Designing a minibinder against protoporphyrinogen IX dehydrogenase

The target is bacterial protoporphyrinogen IX dehydrogenase [quinone].

Target sequence: MQKTIIVYSSVDGHTKEICQKIASQLEHQVDIVSVDDNPMIEDYDRIIIGASIRYGKYRESLFDFIDKNKNTIDTKKNAFFSVNVVARKKEKNKPETNPYVSKFLKNTNWIPKKIGVFAGKIDYPKYKLLDKYAIKFIMRITKGPTDTSKTYEFTDWDMVIEFARNI

Starting binder sequence: QRSRIKERLLELLDRHPDSGDRLAFVIREILYETDDDEKAREAIRTLARFGDPEFAEEILRILQ

Computed backbone of the complex, before any changes:
Amino acid sequence: MQKTIIVYSSVDGHTKEICQKIASQLEHQVDIVSVDDNPMIEDYDRIIIGASIRYGKYRESLFDFIDKNKNTIDTKKNAFFSVNVVARKKEKNKPETNPYVSKFLKNTNWIPKKIGVFAGKIDYPKYKLLDKYAIKFIMRITKGPTDTSKTYEFTDWDMVIEFARNI
Amino acid sequence: QRSRIKERLLELLDRHPDSGDRLAFVIREILYETDDDEKAREAIRTLARFGDPEFAEEILRILQ
């Protein structure tokens, strides 16, 4: 029986929701674990790593985990997915066109066998004051949503399901 | 030439010691999501003035 682990790096819970959707499409045991728990991965047949962006950066613990485990990951079925708001735009919603996928690949020696990228969400009510207005300003310049009383989810769940079915 | 300016700004942001701070984040996101237009450039010039003077000078030089 194939055994899969999804290791996620997230600050807002949405990446974990995407992990749960991916797991629901797989026919075997799937463990979903935060990268911050530093999970042991040697006993899994497939390694999926998912990460969201905060302040234009992936968390350093993501790269520390990958660097520590790269040799093991390389010998197994593996995939990466990025979650970022830039992916809401059609011209940026593929691994080869998304700047945060490019940024990930430039910062690691790991070459994932499969790569996905999914639009995240803007959850203005959860943001601290300075972050809320920084994001509002970005959205005003880039012609995105600016009503700070609202949550905007951009995730195309069919794309998530298709990714899960092709890994 | 204009895509070269965007690339130079992004490279500068990646080299800056505080590349992950809120100011660099705002500038980077504008660059990722907009075509080169004068409103975006003016926003970046204004934002750069709140940063370290050497950082601001490098941005203004690239935007010339």

Every structure and binding outcome here is a computed prediction, and none has been measured.

1. What does I30Y's position tolerate when its neighbours change too, in the binder variant I30->Y + E33->W + T34->L? Result: predicted binding is greatly reduced. The original I30 rests on target F137 and I141, T34 meets target I141 and T142, and E33 forms salt bridges with target R88 and K89. The variant has no reliable docking arrangement. Three larger side chains may crowd this end of helix 2, but their effects cannot be separated.

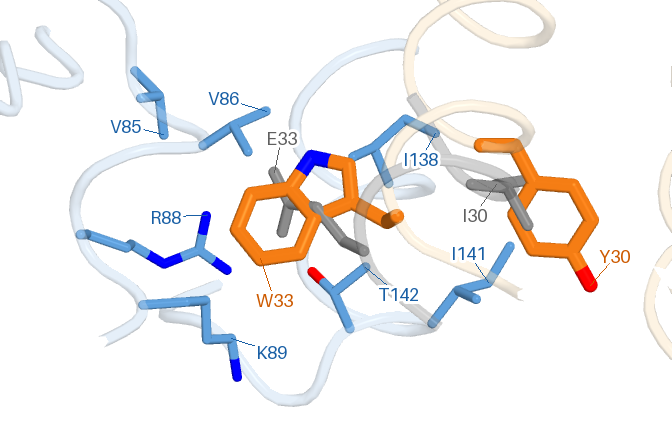
Binder E33->W and I30->Y near target R88, K89, I141 and T142, with old side chains gray, new ones orange and target residues blue. Only one of the repeated predictions is pictured each time, with dashes for its possible hydrogen bonds; the text goes by what most predictions agree on, which may be fewer bonds.

2. How does R28->N, in binder helix 2, compare with the starting design? Result: it is a poorer predicted binder. R28 lies near target K103, another positive charge, whereas N28 only grazes target Y100. Removing that repulsion might seem helpful, and the contacts offer little explanation beyond binder R22 losing its packing against target A134.

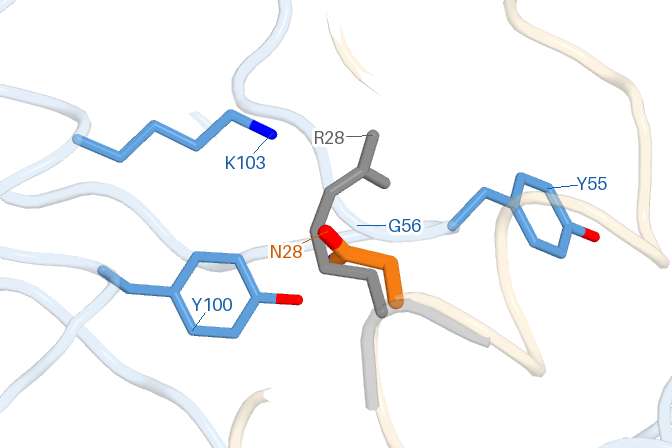
Binder R28->N with target Y55, Y100 and K103.

3. What follows from R22->V + V26->I + E29->W + Y32->D along helix 2? Result: the calculation strongly disfavors the variant, and cannot place it with confidence. The replacements remove binder R22's salt bridge to target D131, E29's hydrogen bond to target Y100, and the Y32 ring lying against target P99 and Y100. They also enlarge V26 beside target F137 and I138. Any of these could contribute.

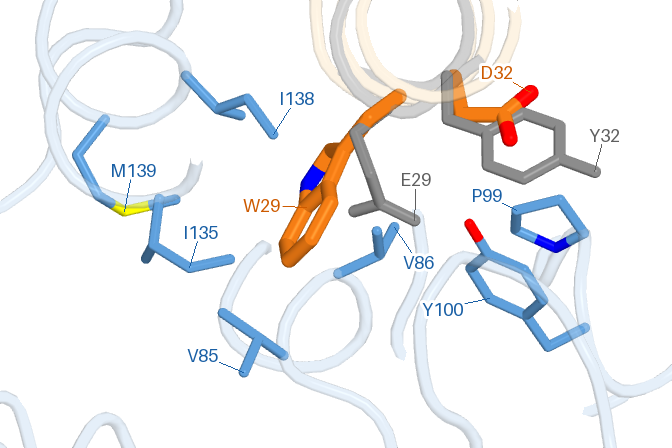
Binder E29->W and Y32->D with target V86, P99, Y100 and I138.

4. Does adding a hydroxyl through F25->Y matter? Result: the replacement is predicted to be neutral, and the starting design is retained. Both rings lie against target Y55, G56 and I138. The shared aromatic surface appears to do the work, and the hydroxyl finds no partner.

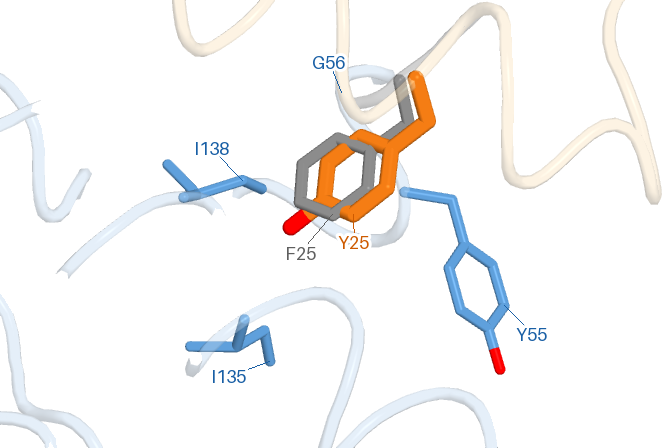
Binder F25->Y with target Y55, G56, I135 and I138.

5. What is the effect of D14->V in helix 1? Result: it is predicted to be deleterious. Binder D14 only brushes target K103, and V14 makes no lasting contact with the target. So faint a contact explains little, although losing a weak charge attraction or placing a β-branched residue in a helix could matter.

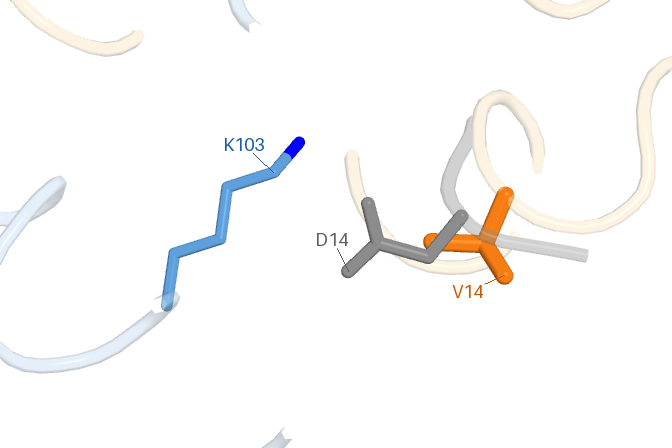
Binder D14->V with target K103.

6. How does helix 2 respond to V26->T + R28->I + E29->M? Result: the modelled interface deteriorates sharply, and the binder's position becomes uncertain. T26 brings a hydroxyl to a position facing hydrophobic target F137 and I138, while M29 cannot reproduce the glutamate's hydrogen bond with target Y100. Both are plausible costs, but neither is separated from the loss of binder R28.

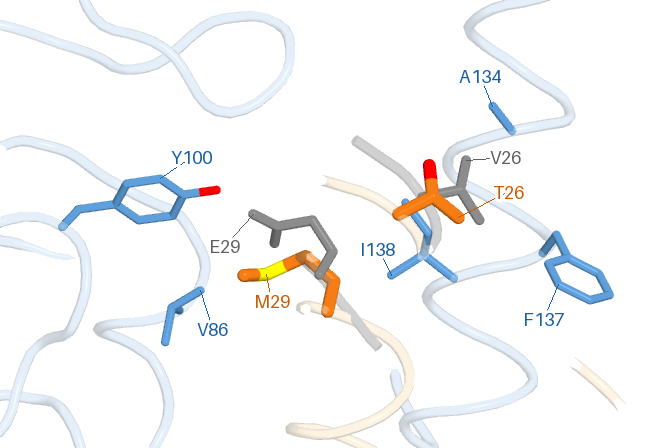
Binder E29->M and V26->T, overlaid on the earlier design's pose, with target Y100, F137 and I138.

7. What about D14->Y + Y32->M + A43->M, one replacement in each helix? Result: this is a much poorer predicted binder, with no dependable bound structure. Binder Y32 gives up the flat ring that meets target P99 and Y100, and the small A43 grows where it already touches target F137 and I141. Lost packing or crowding may be responsible, and replacing D14 may add to the cost.

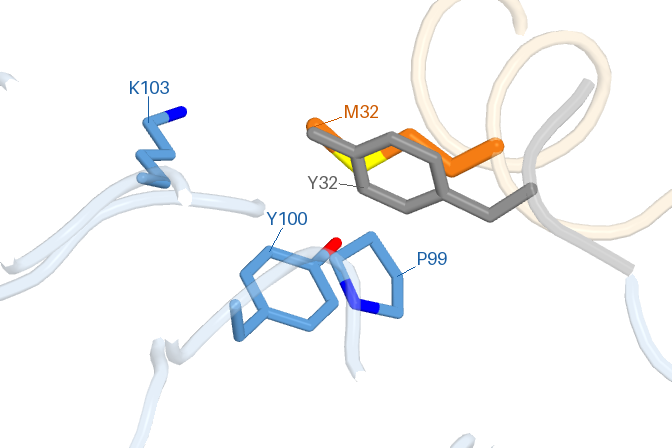
Binder Y32->M with target P99, Y100 and K103.

8. What happens with F25->K alone? Result: predicted binding falls steeply. The phenylalanine covers target Y55, G56 and I138, whereas the lysine variant finds no convincing placement. Since tyrosine is tolerated here, the likely reason is that a narrow, charged chain cannot stand in for a ring on this largely nonpolar surface.

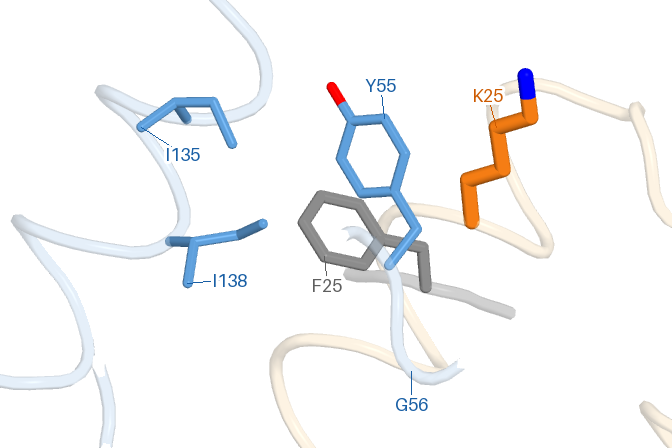
Binder F25->K with target Y55, G56, I135 and I138.

9. How does A43->K in helix 3 fare? Result: it is disfavored by the calculation. Alanine touches target F137 and I141, but lysine keeps only I141. Binder R22 also loses target A134, and binder K6 is no longer close to the like-charged target K92. A small, uncharged side chain probably lets helix 3 sit more closely against the hydrophobic patch.

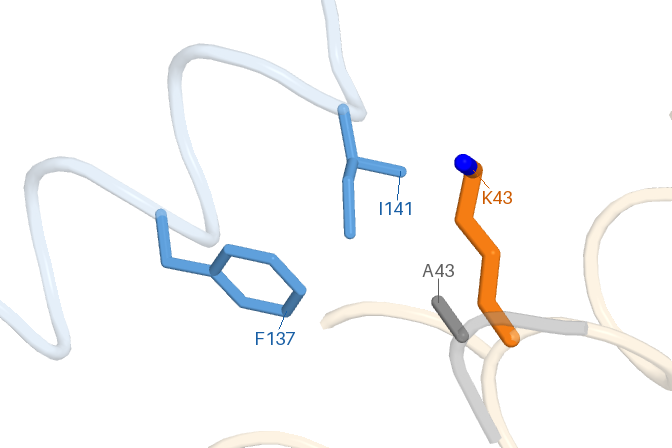
Binder A43->K with target F137 and I141.

10. What comes of G20->K + V26->D + I30->F, all in helix 2? Result: the combination is predicted to be highly deleterious, and its docking is unresolved. D26 puts a carboxylate where valine meets target F137 and I138, and F30 adds bulk beside target F137 and I141. K20 introduces a positive charge where glycine skims target K57. Burying the aspartate is a likely penalty, though it is not tested alone.

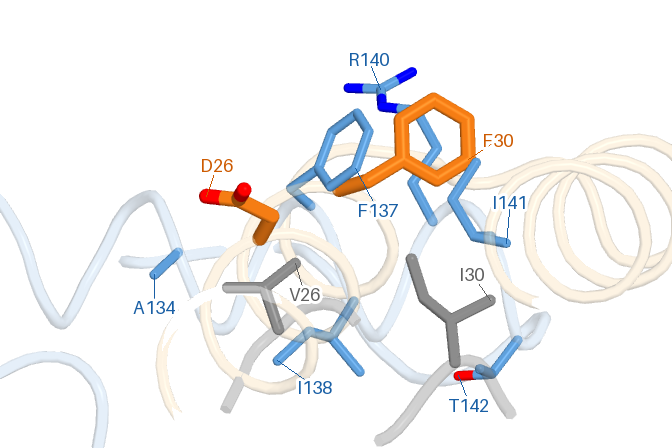
Binder I30->F and V26->D, superimposed on the earlier design's pose, with target F137, I138 and I141.

11. Where does R22->A + F25->Y + E29->R + I30->M lead? Result: predicted binding is reduced. The binder shifts on the target. A22 touches target Y55 and L130 but cannot form the salt bridge to D131. R29 leaves target Y100 and I138 for I141, and Y25 now hydrogen bonds to Y100. M30 keeps target F137 but loses I141, while binder Y32 loses target P99. New packing of binder L47 on target Y133, and of binder F50 on target L130, apparently does not compensate.

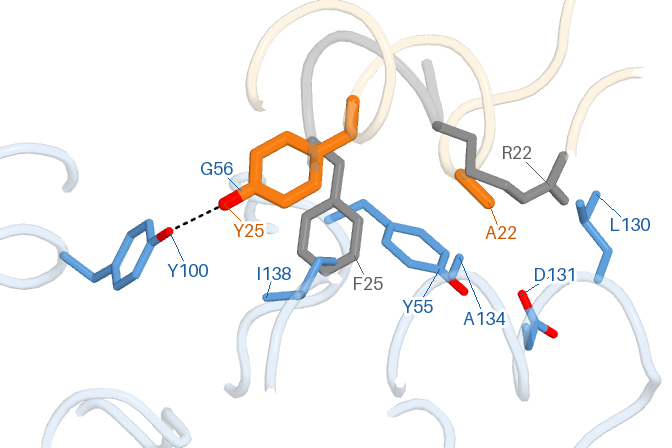
Binder F25->Y and R22->A with target Y55, Y100, L130, D131 and I138.

12. What is the outcome of R28->F + K39->D + A43->E + L47->I, across helices 2 and 3? Result: the modelled interface deteriorates severely, leaving no trustworthy arrangement. Binder A43 and L47 both rest on target F137, and K39 lightly touches target I141. A glutamate at 43 may suit this nonpolar patch poorly, as lysine seems to, but the other replacements prevent a firm attribution.

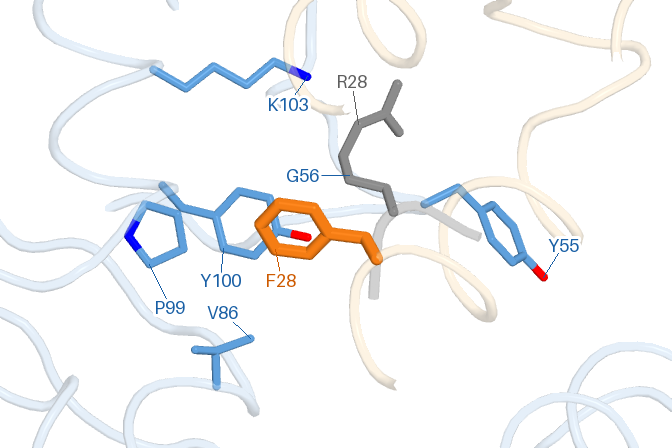
Binder R28->F with target Y55, P99, Y100 and K103.

13. What does E33->M do at the end of helix 2? Result: predicted binding is improved, and this becomes the best design so far. Methionine gives up the salt bridges to target R88 and K89 and the hydrogen bonds to K89 and T142. It keeps the packing against target V86, K89 and T142 and extends it to V85 and M139, while binder Y32 gains target V86. A flexible hydrophobic chain seems to fill this recess well enough to outweigh the lost polar bonds.

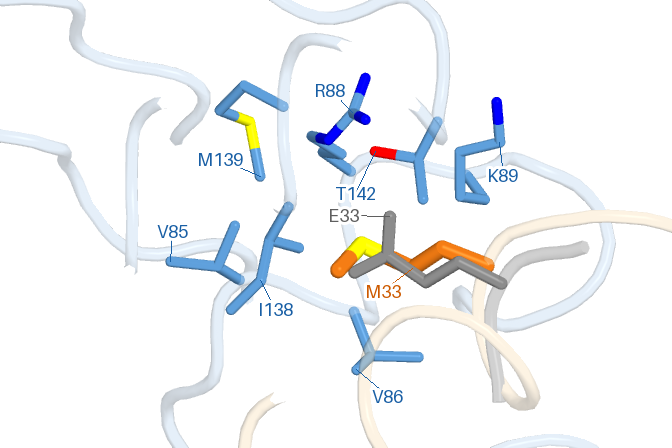
Binder E33->M with target V85, V86, R88, K89, M139 and T142.

14. With M33 in place, how does F25->W + T46->Q + G51->A + D52->P perform? Result: it is a better predicted binder, and all four replacements are carried forward. W25 retains target Y55, I135 and I138, and trades G56 for A134. Binder R22 leaves A134 to pack against and hydrogen bond with target Y55. Positions 46, 51 and 52 have no persistent target contact before or after. The larger ring is a plausible contributor, but so is a stiffer binder loop containing A51 and P52.

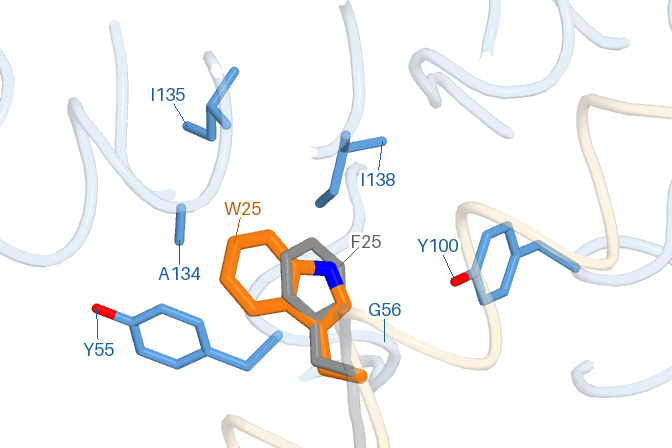
Binder F25->W with target Y55, G56, A134, I135 and I138.

15. What follows when W25->F + V26->T + Y32->D is applied to that design? Result: the variant is heavily disfavored by the calculation, which gives it no assured binding position. Phenylalanine at 25 supports docking in earlier designs, so suspicion falls more on the other replacements. T26 adds polarity beside target I138, and D32 removes the ring against target V86, P99 and Y100.

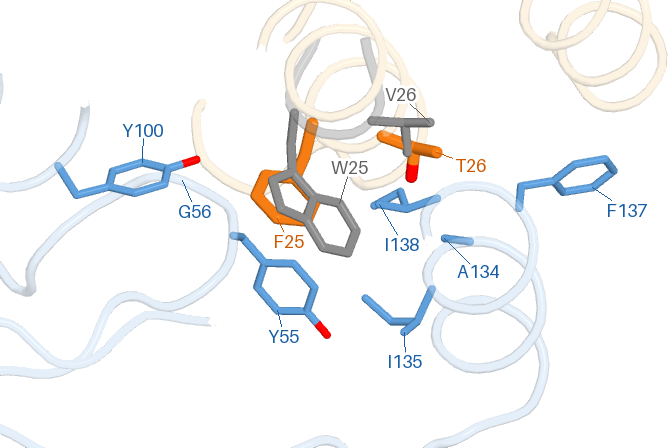
Binder W25->F and V26->T with target Y55, A134, F137 and I138.

16. How does W25->N + Y32->F + M33->E + T34->A compare with the best design so far? Result: it is a far poorer predicted binder. N25 keeps target Y55 but loses A134, I135 and I138. E33 regains a salt bridge to target R88 but loses V85 and M139. F32 stays on target P99 and Y100, leaving V86 and reaching G56, K92 and K103, while A34 makes only glancing contact. Binder R22 loses target Y55, and binder R28 approaches the like-charged target K57. The lost hydrophobic packing probably outweighs the new polar bonds.

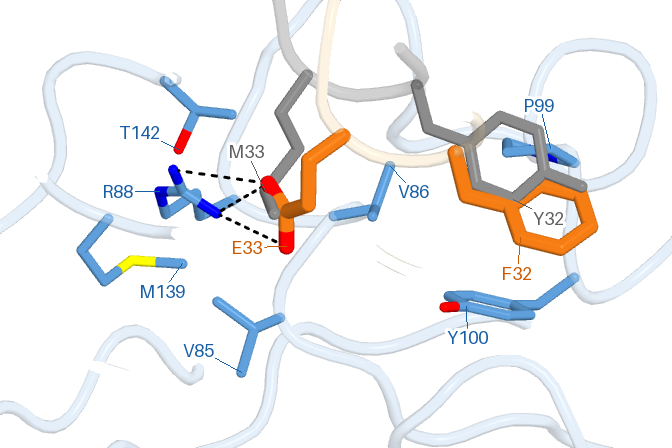
Binder M33->E and Y32->F with target V85, V86, R88, P99, Y100 and M139.

17. What is the effect of S3->P + T34->S + E42->A, in two loops and helix 3? Result: the set is predicted to be beneficial and becomes the best design so far. Positions 3 and 42 make no steady target contact, and S34 only grazes target T142. Elsewhere, binder I5 gains target K136 and F137, and binder K6 trades its proximity to target K92 for packing on F137. Binder K39 loses target I141 and a hydrogen bond to the R140 backbone. The benefit may come indirectly from repositioning helix 1, and no single replacement can be credited.

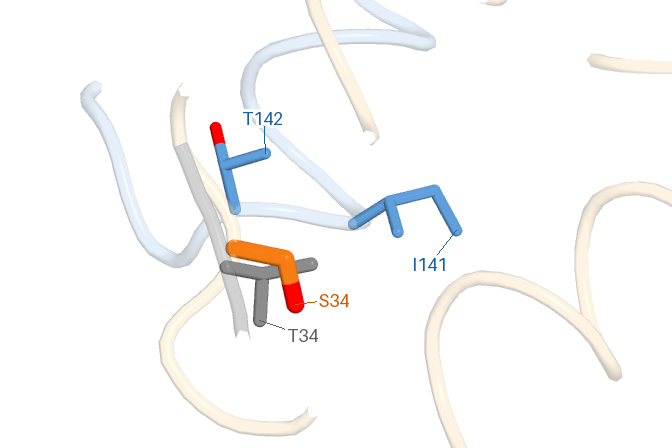
Binder T34->S with target I141 and T142.

18. What does E29->I do in the middle of helix 2? Result: predicted binding is greatly reduced. Isoleucine still packs against target Y100 and I138 but cannot hydrogen bond to Y100. Binder I5 and K6 lose their packing on the target, while binder K39 recovers target R140 and I141 and binder A43 regains target F137. The glutamate's hydrogen bond may help hold the binder in register, which packing alone does not appear to do.

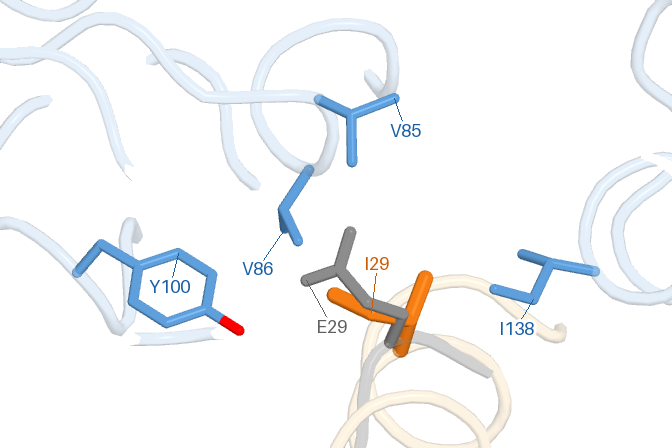
Binder E29->I with target V85, V86, Y100 and I138.

The best design overall is variant 17, which carries S3->P + F25->W + E33->M + T34->S + E42->A + T46->Q + G51->A + D52->P. It is a far better predicted binder than the start, and its interface is modelled with confidence.

Final binder sequence: QRPRIKERLLELLDRHPDSGDRLAWVIREILYMSDDDEKARAAIRQLARFAPPEFAEEILRILQ

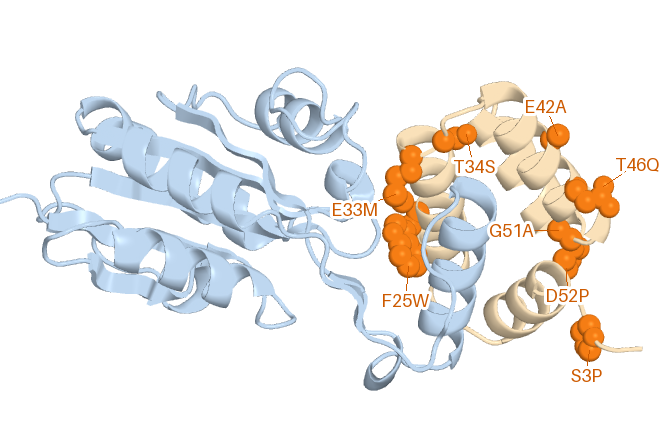
The whole final complex, with the target pale blue, the binder pale orange and side chains that differ from the start as orange spheres.

For this target, the predictions favor a largely hydrophobic face on binder helix 2, with a few well-placed polar groups. Position 25 suits an aromatic ring against target Y55 and I138, and position 33 suits methionine reaching target V85, V86 and M139. Glutamate at 29, hydrogen bonded to target Y100, is strongly preferred to isoleucine, and alanine at 43 is preferred to lysine beside target I141.

The best model also keeps aliphatic V26 and I30 against target F137 and I138, aromatic Y32 on target P99 and Y100, and R22 paired with target D131, although these positions are only changed in combinations. Binder I5, L9, L12 and L13 extend the packing along the target helix from L129 to F137, which binder L47 also touches.

The calculations argue against putting charge on the hydrophobic patches, removing the ring at 25, or giving up the hydrogen bond at 29. They also disfavor D14->V and R28->N, so even a residue with faint or apparently unfavorable contacts may be worth keeping.